The site on the lactose/cellobiose-specific IIA subunit of a Coriobacteriaceae PTS system posed a problem of mixed chemistry. Along its helices, methionines, leucines and aromatic rings lay among acidic and basic side chains, so a binder had to cover a long, greasy surface while accommodating charged groups that are costly to strip of water. The starting design was a 70-residue minibinder built around two helices. All structures and outcomes described here were predicted by computation, and none was checked in an experiment.

Target sequence: MEMMTMSSDVQMDETQIACFSIISYVGEAKSCYMEALRAARKGEFDQARTLVEQGSAHFAEGHQAHGTLITREAATGDVPTSLLLMHAEAQLMDAESCKTYTVEFIELHEELTALRKGMAAA

Starting binder: MITAEDVRRMATRIFRRHAEKYLKMLEELAKKRGVKDIPEVMEEFRKEAEKNIKEMQKILKEFWPDDFLN

Predicted structure:
């Protein structure tokens, strides 16, 4: 594995570009998931589910970028271990959890909204 | 009788369990990759997770305010 020189501070290598791409894609995914929660709060459950799907598409792009790094590491150990890589992987794991709880909270909110309507009708 | 606070408490517990699980997985990954200063690196991730839990609690309060199931 070769370390880049001081001149590389001006240019990003392939690993750095991939890490920033992961962070960017999963950031977009999390933004979509938050918009989905806002739509669900308004009772717009079909729109909320559409936003989850859009967020999942962004997440898949981040997951794919990460898979490229993992494939490279498995082949030769070419991908250096770094704090930036650890951060990107943490962001990926966080976004996956965000999708999971967003879907769970939307479904629960829909059920509780229906329950509340039944209580109000009584 | 279930209250909005009960629902928020359960949702918070679920969120905390997920955060704890991924922090544990991230620590194991750091060990396998030979990351230096693992306790210090993990402390920063734990601080971020706690910040995220606090933000989630604000969202849950908006989602299910105290009078939601009254």
């Amino acid at each position: 594995m070769e370390m880049m020189t001081m001149s590389s501070d001006v240019q990003m290598d392939e690993t750095q570009i991939a890490c920033f791409s992961i962070i960017s894609y999963v950031g977009e995914a999390k933004s979509c998931y938050m918009e989905a929660l806002r739509a669900a709060r308004k009772g717009e459950f079909d729109q909320a589910r559409t936003l989850v799907e859009q967020g999942s598409a962004h997440f898949a792009e981040g997951h794919q970028a990460h898979g490229t790094l993992i494939t490279r590491e498995a082949a030769t150990g070419d991908v250096p271990t770094s704090l930036l890589l650890m951060h990107a992987e943490a962001q990926l794991m966080d976004a996956e959890s965000c999708k999971t709880y967003t879907v769970e909270f939307i479904e629960l909110h829909e059920e509780l909204t229906a329950l509340r309507k039944g209580m109000a009708a009584a | 009788m279930i209250t909005a606070e009960d629902v928020r408490r359960m949702a918070t517990r679920i969120f905390r369990r997920h955060a704890e699980k991924y922090l544990k997985m991230l620590e194991e990954l750091a060990k396998k990759r030979g990351v230096k200063d693992i306790p210090e690196v993990m402390e920063e991730f734990r601080k971020e997770a706690e910040k995220n839990i606090k933000e989630m609690q604000k969202i849950l309060k908006e989602f299910w305010p105290d009078d939601f199931l009254n």

Each trial was made from, and compared with, the best design up to that point, called the parent.

## Trial 1: Position 64

With phenylalanine in place of the binder's Trp64, predicted affinity was lower. From the loop after helix 2, the tryptophan had lain against target Phe105, Leu108, His109 and Leu112 and formed a hydrogen bond with His109. Phenylalanine reached only His109. Its ring is smaller and has no NH to donate, which probably explained the loss. Trp64 stayed.

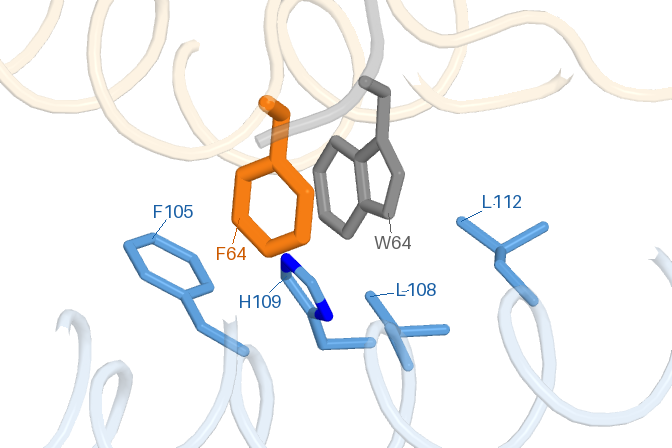
Phenylalanine (orange) in place of binder Trp64 (gray), with target Phe105, Leu108, His109 and Leu112 in blue. Each close-up shows one of several predicted models, with close polar atoms joined by dashes; the discussion ignores those that don't recur across predictions.

## Trial 2: Position 56

Phenylalanine in place of Met56, in binder helix 2, brought a predicted loss and was dropped. Methionine had rested against target Tyr101 and Phe105, whereas the new ring made no consistent contact with the target. A flexible chain may have fitted beside these aromatics where a rigid ring could not. New hydrogen bonds from binder Phe15's backbone and His18 to Tyr101 did not compensate.

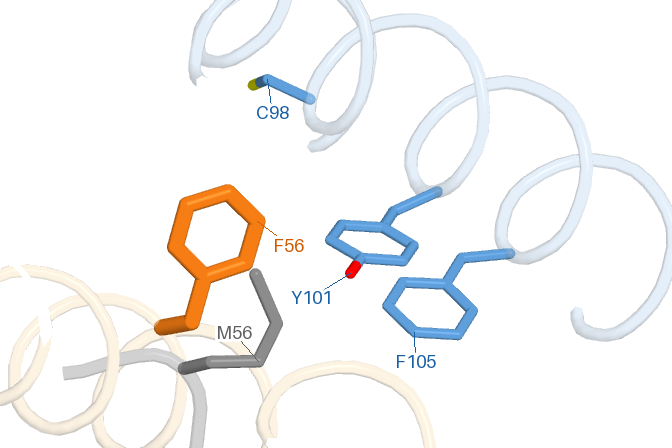
Phenylalanine in place of binder Met56, with target Cys98, Tyr101 and Phe105.

## Trial 3: Position 11

The variant with leucine in place of Ala11, in helix 1, was expected to be a weaker binder. Leucine kept alanine's contact with target Phe105 and also reached Glu104, but far along the interface, binder Ala30 and Val35 lost touch with target Met86. The extra bulk may have tilted the helix, and alanine was retained.

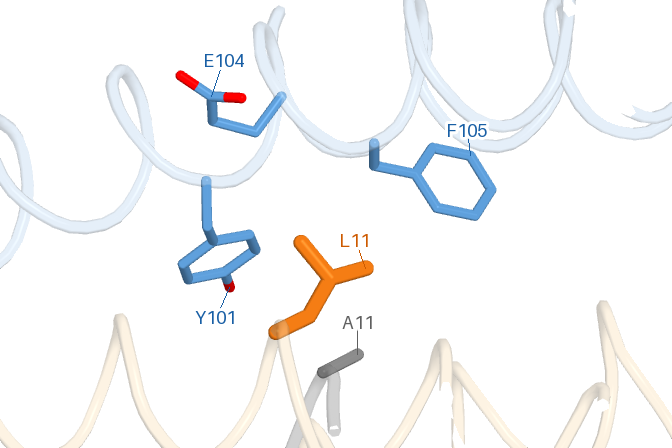
Leucine in place of binder Ala11, with target Tyr101, Glu104 and Phe105.

## Trial 4: Position 60

Predicted affinity fell with tyrosine in place of Leu60, in binder helix 2. Both side chains met target Phe105, so the larger ring found no new partner, while nearby binder Met56 lost its contact with target Tyr101. Crowding around the target's aromatic rings was a plausible cause. The parent kept its leucine.

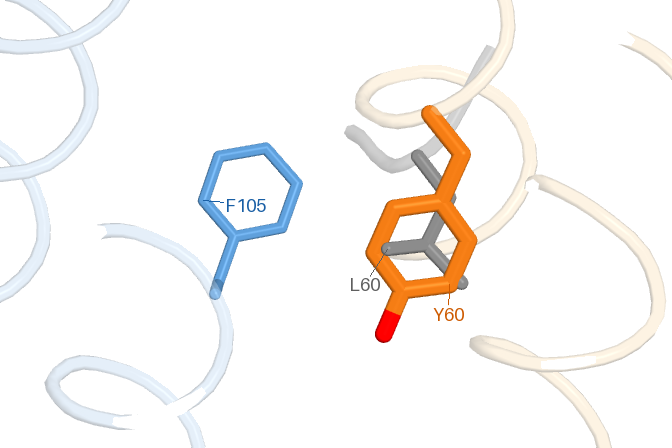
Tyrosine in place of binder Leu60, with target Phe105.

## Trial 5: Position 63

Asparagine in place of Phe63, at the end of binder helix 2, left predicted affinity about the same. The ring had spanned target Leu37, Arg41, Phe105 and His109. Asparagine touched only His109, but made both side-chain and backbone hydrogen bonds to it. These may have offset the lost nonpolar surface, suggesting that a large ring was not essential here. The substitution was not carried forward.

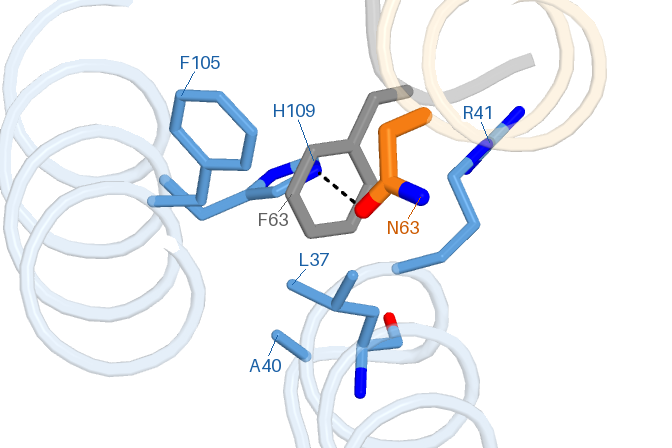
Asparagine in place of binder Phe63, with target Leu37, Arg41, Phe105 and His109.

## Trial 6: Position 26

Tyrosine in place of Leu26, in binder helix 1, gave a predicted loss. Leucine had nestled among target Met86, Ala90 and Met93. Tyrosine kept Met93 and hydrogen-bonded to the backbone of Glu89, but gave up Met86 and Ala90, and binder Ala30 and Val35 also parted from Met86. This nonpolar patch seemed better served by the compact leucine, which stayed.

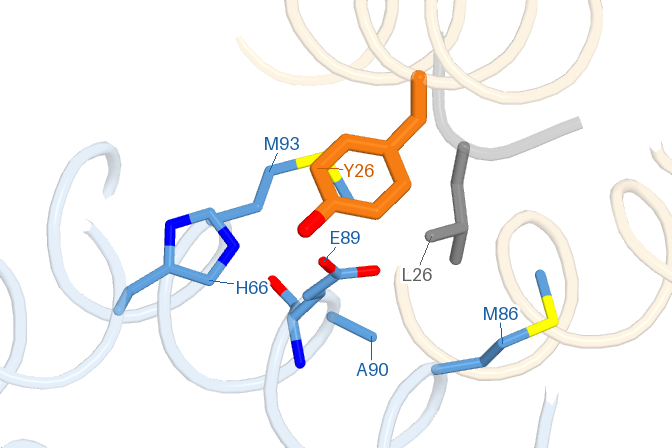
Tyrosine in place of binder Leu26, with target Met86, Glu89, Ala90 and Met93.

## Trial 7: Position 68

Methionine in place of Phe68, in the binder's terminal loop, made little difference to predicted affinity and was not adopted. The ring had covered target His109, Leu112 and Arg116. Methionine stayed against His109 and made a backbone hydrogen bond to Arg116. Contact with Leu112 was lost, but binder Met56 and Ile59 now reached target Met34, perhaps evening the balance.

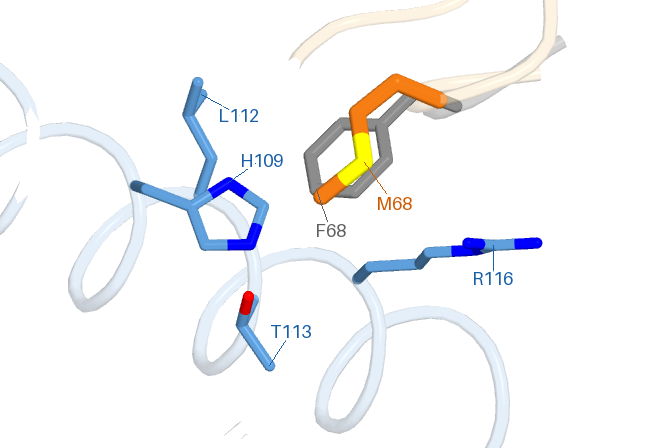
Methionine in place of binder Phe68, with target His109, Leu112, Thr113 and Arg116.

## Trial 8: Position 69

With alanine in place of Leu69, in the same loop, the design was expected to bind more weakly. Leucine had only grazed target Leu112 and Met119, and alanine had no lasting contact with the target. Such marginal contacts did not readily explain the result, though leucine may have helped to shape the loop. It was retained.

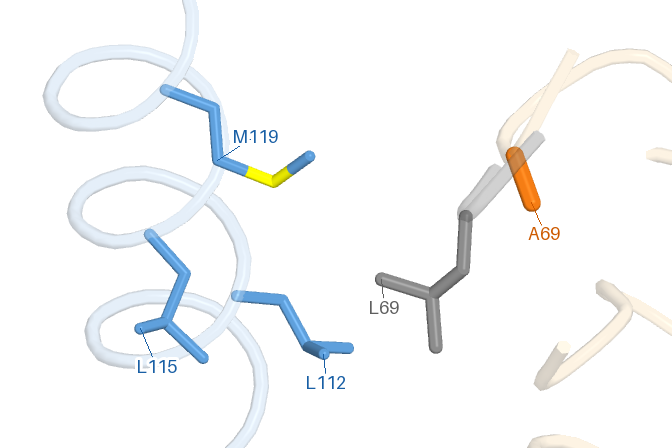
Alanine in place of binder Leu69, with target Leu112, Leu115 and Met119.

## Trial 9: Position 52

Predicted affinity was essentially unchanged by arginine in place of Asn52, in binder helix 2. Asparagine had scarcely reached target Asp94. Arginine formed a salt bridge with it and a hydrogen bond with Tyr101, but also brought its positive charge close to target Lys30. Repulsion may have cancelled the attraction, and the parent stood.

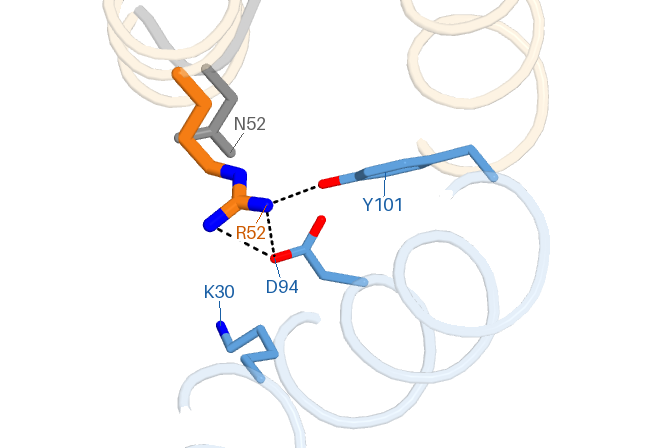
Arginine in place of binder Asn52, with target Lys30, Asp94 and Tyr101.

## Trial 10: Positions 22, 35 and 68

Glutamine in place of Tyr22, leucine in place of Val35 and aspartate in place of Phe68 together caused a large predicted loss. In the parent, Tyr22 on helix 1 had met target Met93, Val35 between the helices had met Met86, and Phe68 had covered His109, Leu112 and Arg116. The variant could not be placed reliably on the target and was discarded. Removing two aromatic rings may have cost too much nonpolar surface, but no individual substitution could be blamed.

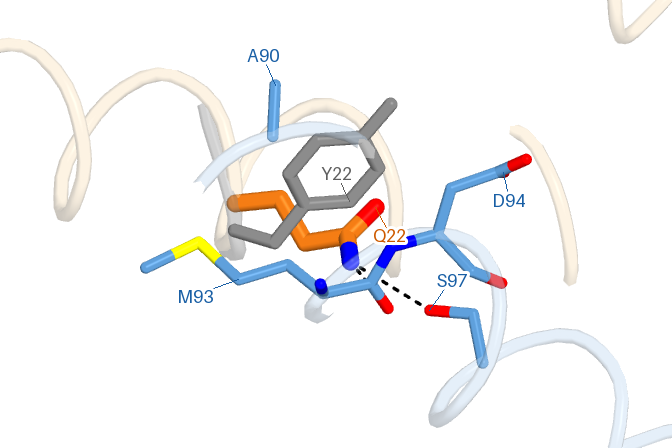
Glutamine in place of binder Tyr22, with target Ala90, Met93, Asp94 and Ser97.

## Trial 11: Positions 7, 35 and 68

A design with lysine in place of Val7, methionine in place of Val35 and glycine in place of Phe68 was expected to be a far weaker binder. Val7, on helix 1, and Phe68 had both touched target Leu112, while Val35 had touched Met86. No trustworthy bound arrangement emerged, so the new contacts were unknown. Adding charge and removing a ring near Leu112 was one possible cause, although the effects could not be separated. None of the substitutions was kept.

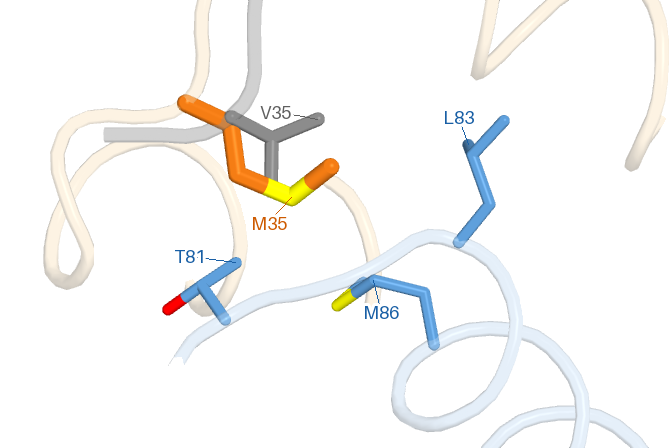
Methionine in place of binder Val35, with target Thr81, Leu83 and Met86.

## Trial 12: Positions 1, 29 and 63

Phenylalanine in place of Met1, histidine in place of Leu29 and leucine in place of Phe63 together produced a large predicted gain. Neither residue at the binder's N-terminus engaged the target. On helix 1, Leu29 had lain against target Glu89, whereas histidine just brushed Met93. Leu63 kept target Arg41 and His109 but released Leu37 and Phe105. Elsewhere, binder Met56 gained target Met34, and binder Arg33 lost its salt bridge to Glu73.

A polar residue may have suited the acidic surroundings of position 29, and a smaller one may have eased the fit at 63, but the contacts neither explained so large a gain nor identified its source. This variant became the parent.

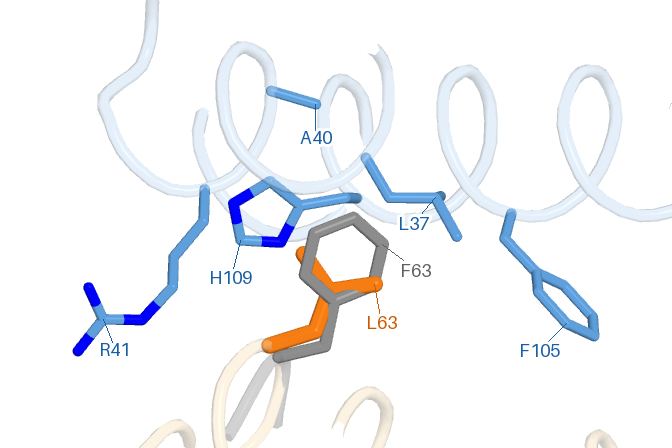
Leucine in place of binder Phe63, with target Leu37, Arg41, Phe105 and His109.

## Trial 13: Position 18

Isoleucine in place of His18, in binder helix 1, left predicted affinity far lower. Histidine had contacted target Ser97 and Tyr101, and isoleucine kept only Ser97. The flat, polar imidazole probably fitted beside these hydroxyl-bearing residues better than a branched hydrocarbon did. A new hydrogen bond from binder His29 to target Glu89 did not make up the difference, and His18 stayed.

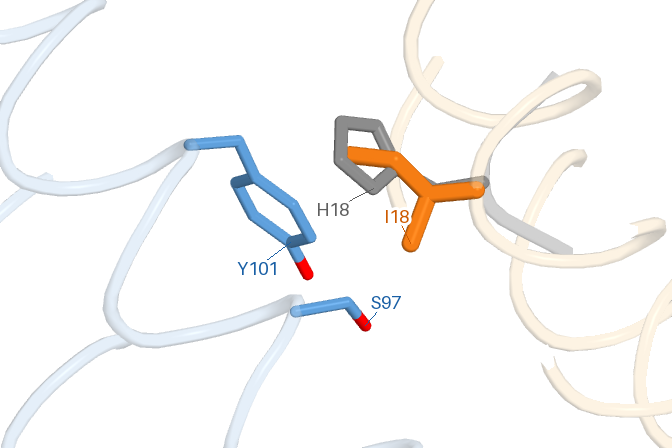
Isoleucine in place of binder His18, with target Ser97 and Tyr101.

## Trial 14: Position 48

With aspartate in place of Glu48, in binder helix 2, predicted affinity held roughly level. Glutamate had skimmed target His87 and Gln91, and the shorter acid skimmed His87 alone. The charge was preserved and there seemed to be little contact to lose. The parent was unchanged.

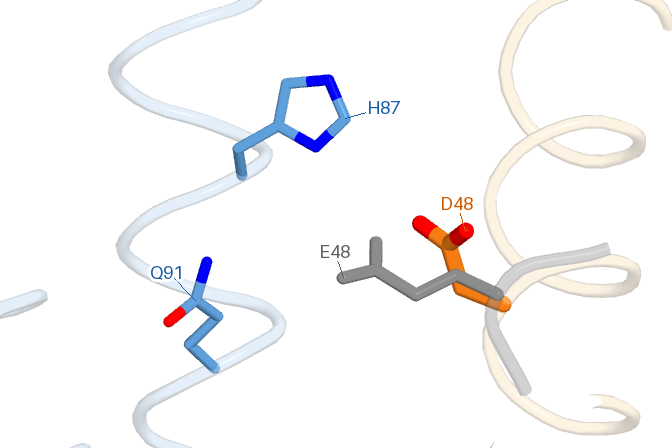
Aspartate in place of binder Glu48, with target His87 and Gln91.

## Trial 15: Position 1

Methionine in place of Phe1, restoring the binder's original first residue, gave higher predicted affinity. Neither side chain made a persistent target contact. Elsewhere, binder Phe15 shifted from target Tyr101 to Ser97 and Cys98, and binder Asn52 gained a hydrogen bond to target Lys30, but how the terminus could cause this was unclear. The variant became the parent. Since it differed from the start only by His29 and Leu63, that pair accounted for the earlier gain, in unknown shares.

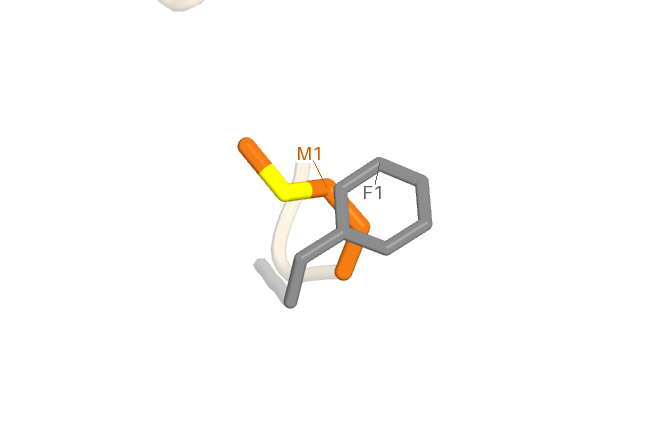
Methionine in place of binder Phe1, with no target residue near enough to be drawn.

## Trial 16: Position 15

With valine in place of Phe15, in helix 1, the design was expected to be a stronger binder. The ring had sat against target Ser97 and Cys98, whereas valine met Tyr101 and Phe105. Binder Tyr22 gained a hydrogen bond to target Asp94 and binder Met56 reached Tyr101, although binder Ile14 lost Tyr101 and Asn52 lost Lys30 and Asp94. The smaller side chain may have let both helices settle around the target's aromatic rings. Val15 was carried forward.

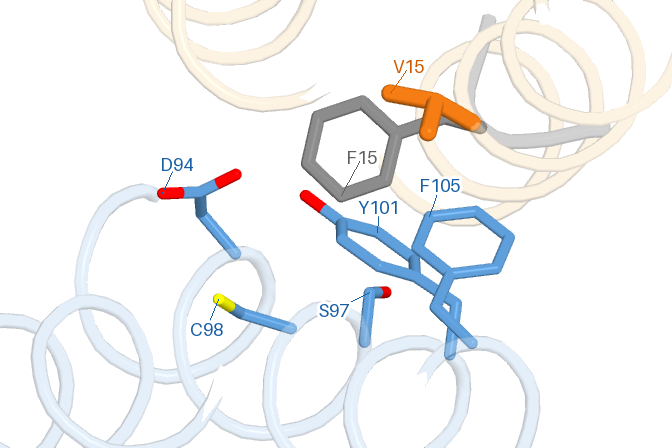
Valine in place of binder Phe15, with target Asp94, Ser97, Cys98, Tyr101 and Phe105.

## Trial 17: Position 68

Tyrosine in place of the binder's Phe68 brought no clear change in predicted affinity. The ring still lay across target His109, Leu112 and Arg116, while a hydrogen bond to Thr113 replaced the backbone one to Arg116. Some helix 1 contacts also lapsed, including that of binder His29 with target Glu89. The loop appeared to tolerate the hydroxyl without net benefit, so phenylalanine remained.

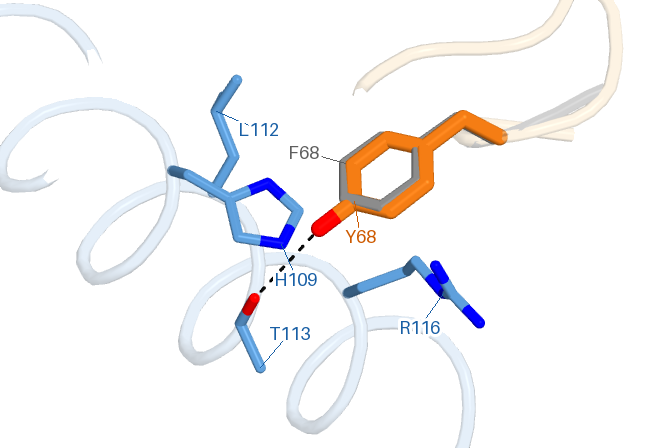
Tyrosine in place of binder Phe68, with target His109, Leu112, Thr113 and Arg116.

## Trial 18: Position 62

The variant with glycine in place of Glu62, in helix 2, was expected to bind about as well as the parent and was not adopted. Glutamate's salt bridge with target Arg38 disappeared, but the backbone hydrogen bond to Arg41 survived. The bridge probably contributed little, as often happens where water competes for the charges.

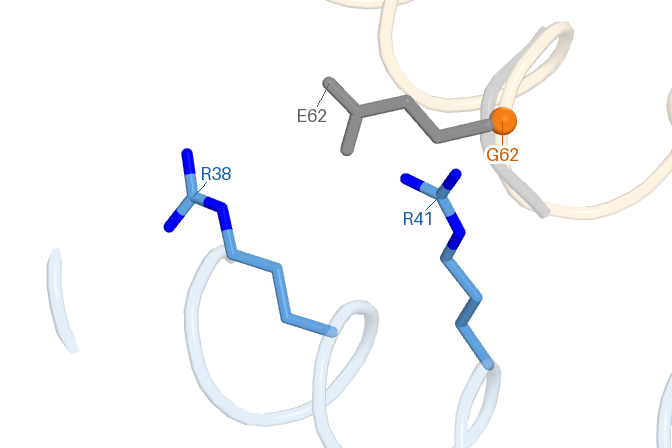
Glycine in place of binder Glu62, with target Arg38 and Arg41.

## What the predictions favored

The best design came from trial 16. It carried valine in place of Phe15, histidine in place of Leu29 and leucine in place of Phe63. Its predicted affinity was far higher than that of the start, and its interface was modelled with confidence.

Final binder: MITAEDVRRMATRIVRRHAEKYLKMLEEHAKKRGVKDIPEVMEEFRKEAEKNIKEMQKILKELWPDDFLN

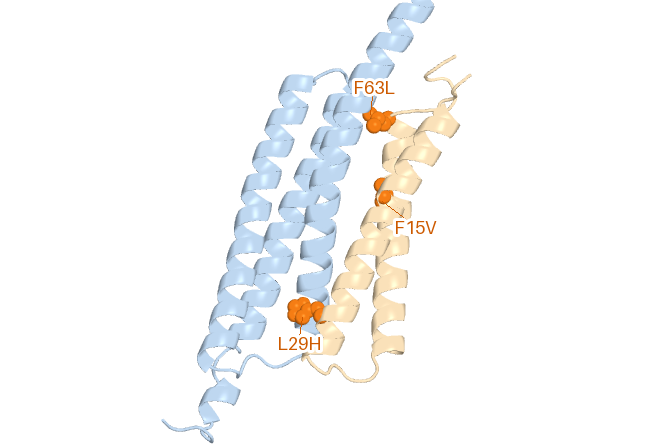
The whole final complex, with the target in pale blue, the binder in pale orange and the side chains that differ from the start as orange spheres.

Around target Tyr101 and Phe105, the predictions favored small or flexible nonpolar side chains on the binder: Ala11, Val15, Met56 and Leu60. A bulkier residue fared worse at each of these positions. Rings with a hydrogen-bonding nitrogen were preferred at His18, beside target Ser97 and Tyr101, and at Trp64, which stretched from Phe105 to Leu112 and bonded to His109.

Toward the other end, target Met86, Ala90 and Met93 favored leucine over tyrosine at binder position 26, with Ala30, Val35, Val41 and Phe45 adding nonpolar cover. Polar binder groups met the neighboring target acids: Tyr22 bonded to Asp94, His29 to Glu89, and Arg33 to Glu73 and Glu89. His29 and Leu63 were supported as a pair.

Binder positions 48, 52 and 62 tolerated the substitutions tried, position 68 accepted other large, mostly nonpolar residues, and position 69 preferred leucine to alanine. The predictions argued against crowding the target's aromatic patch, giving up His18 or Trp64, replacing several nonpolar contacts at once with charged, polar or glycine residues around positions 7, 22 and 68, and counting on an extra salt bridge to improve the design.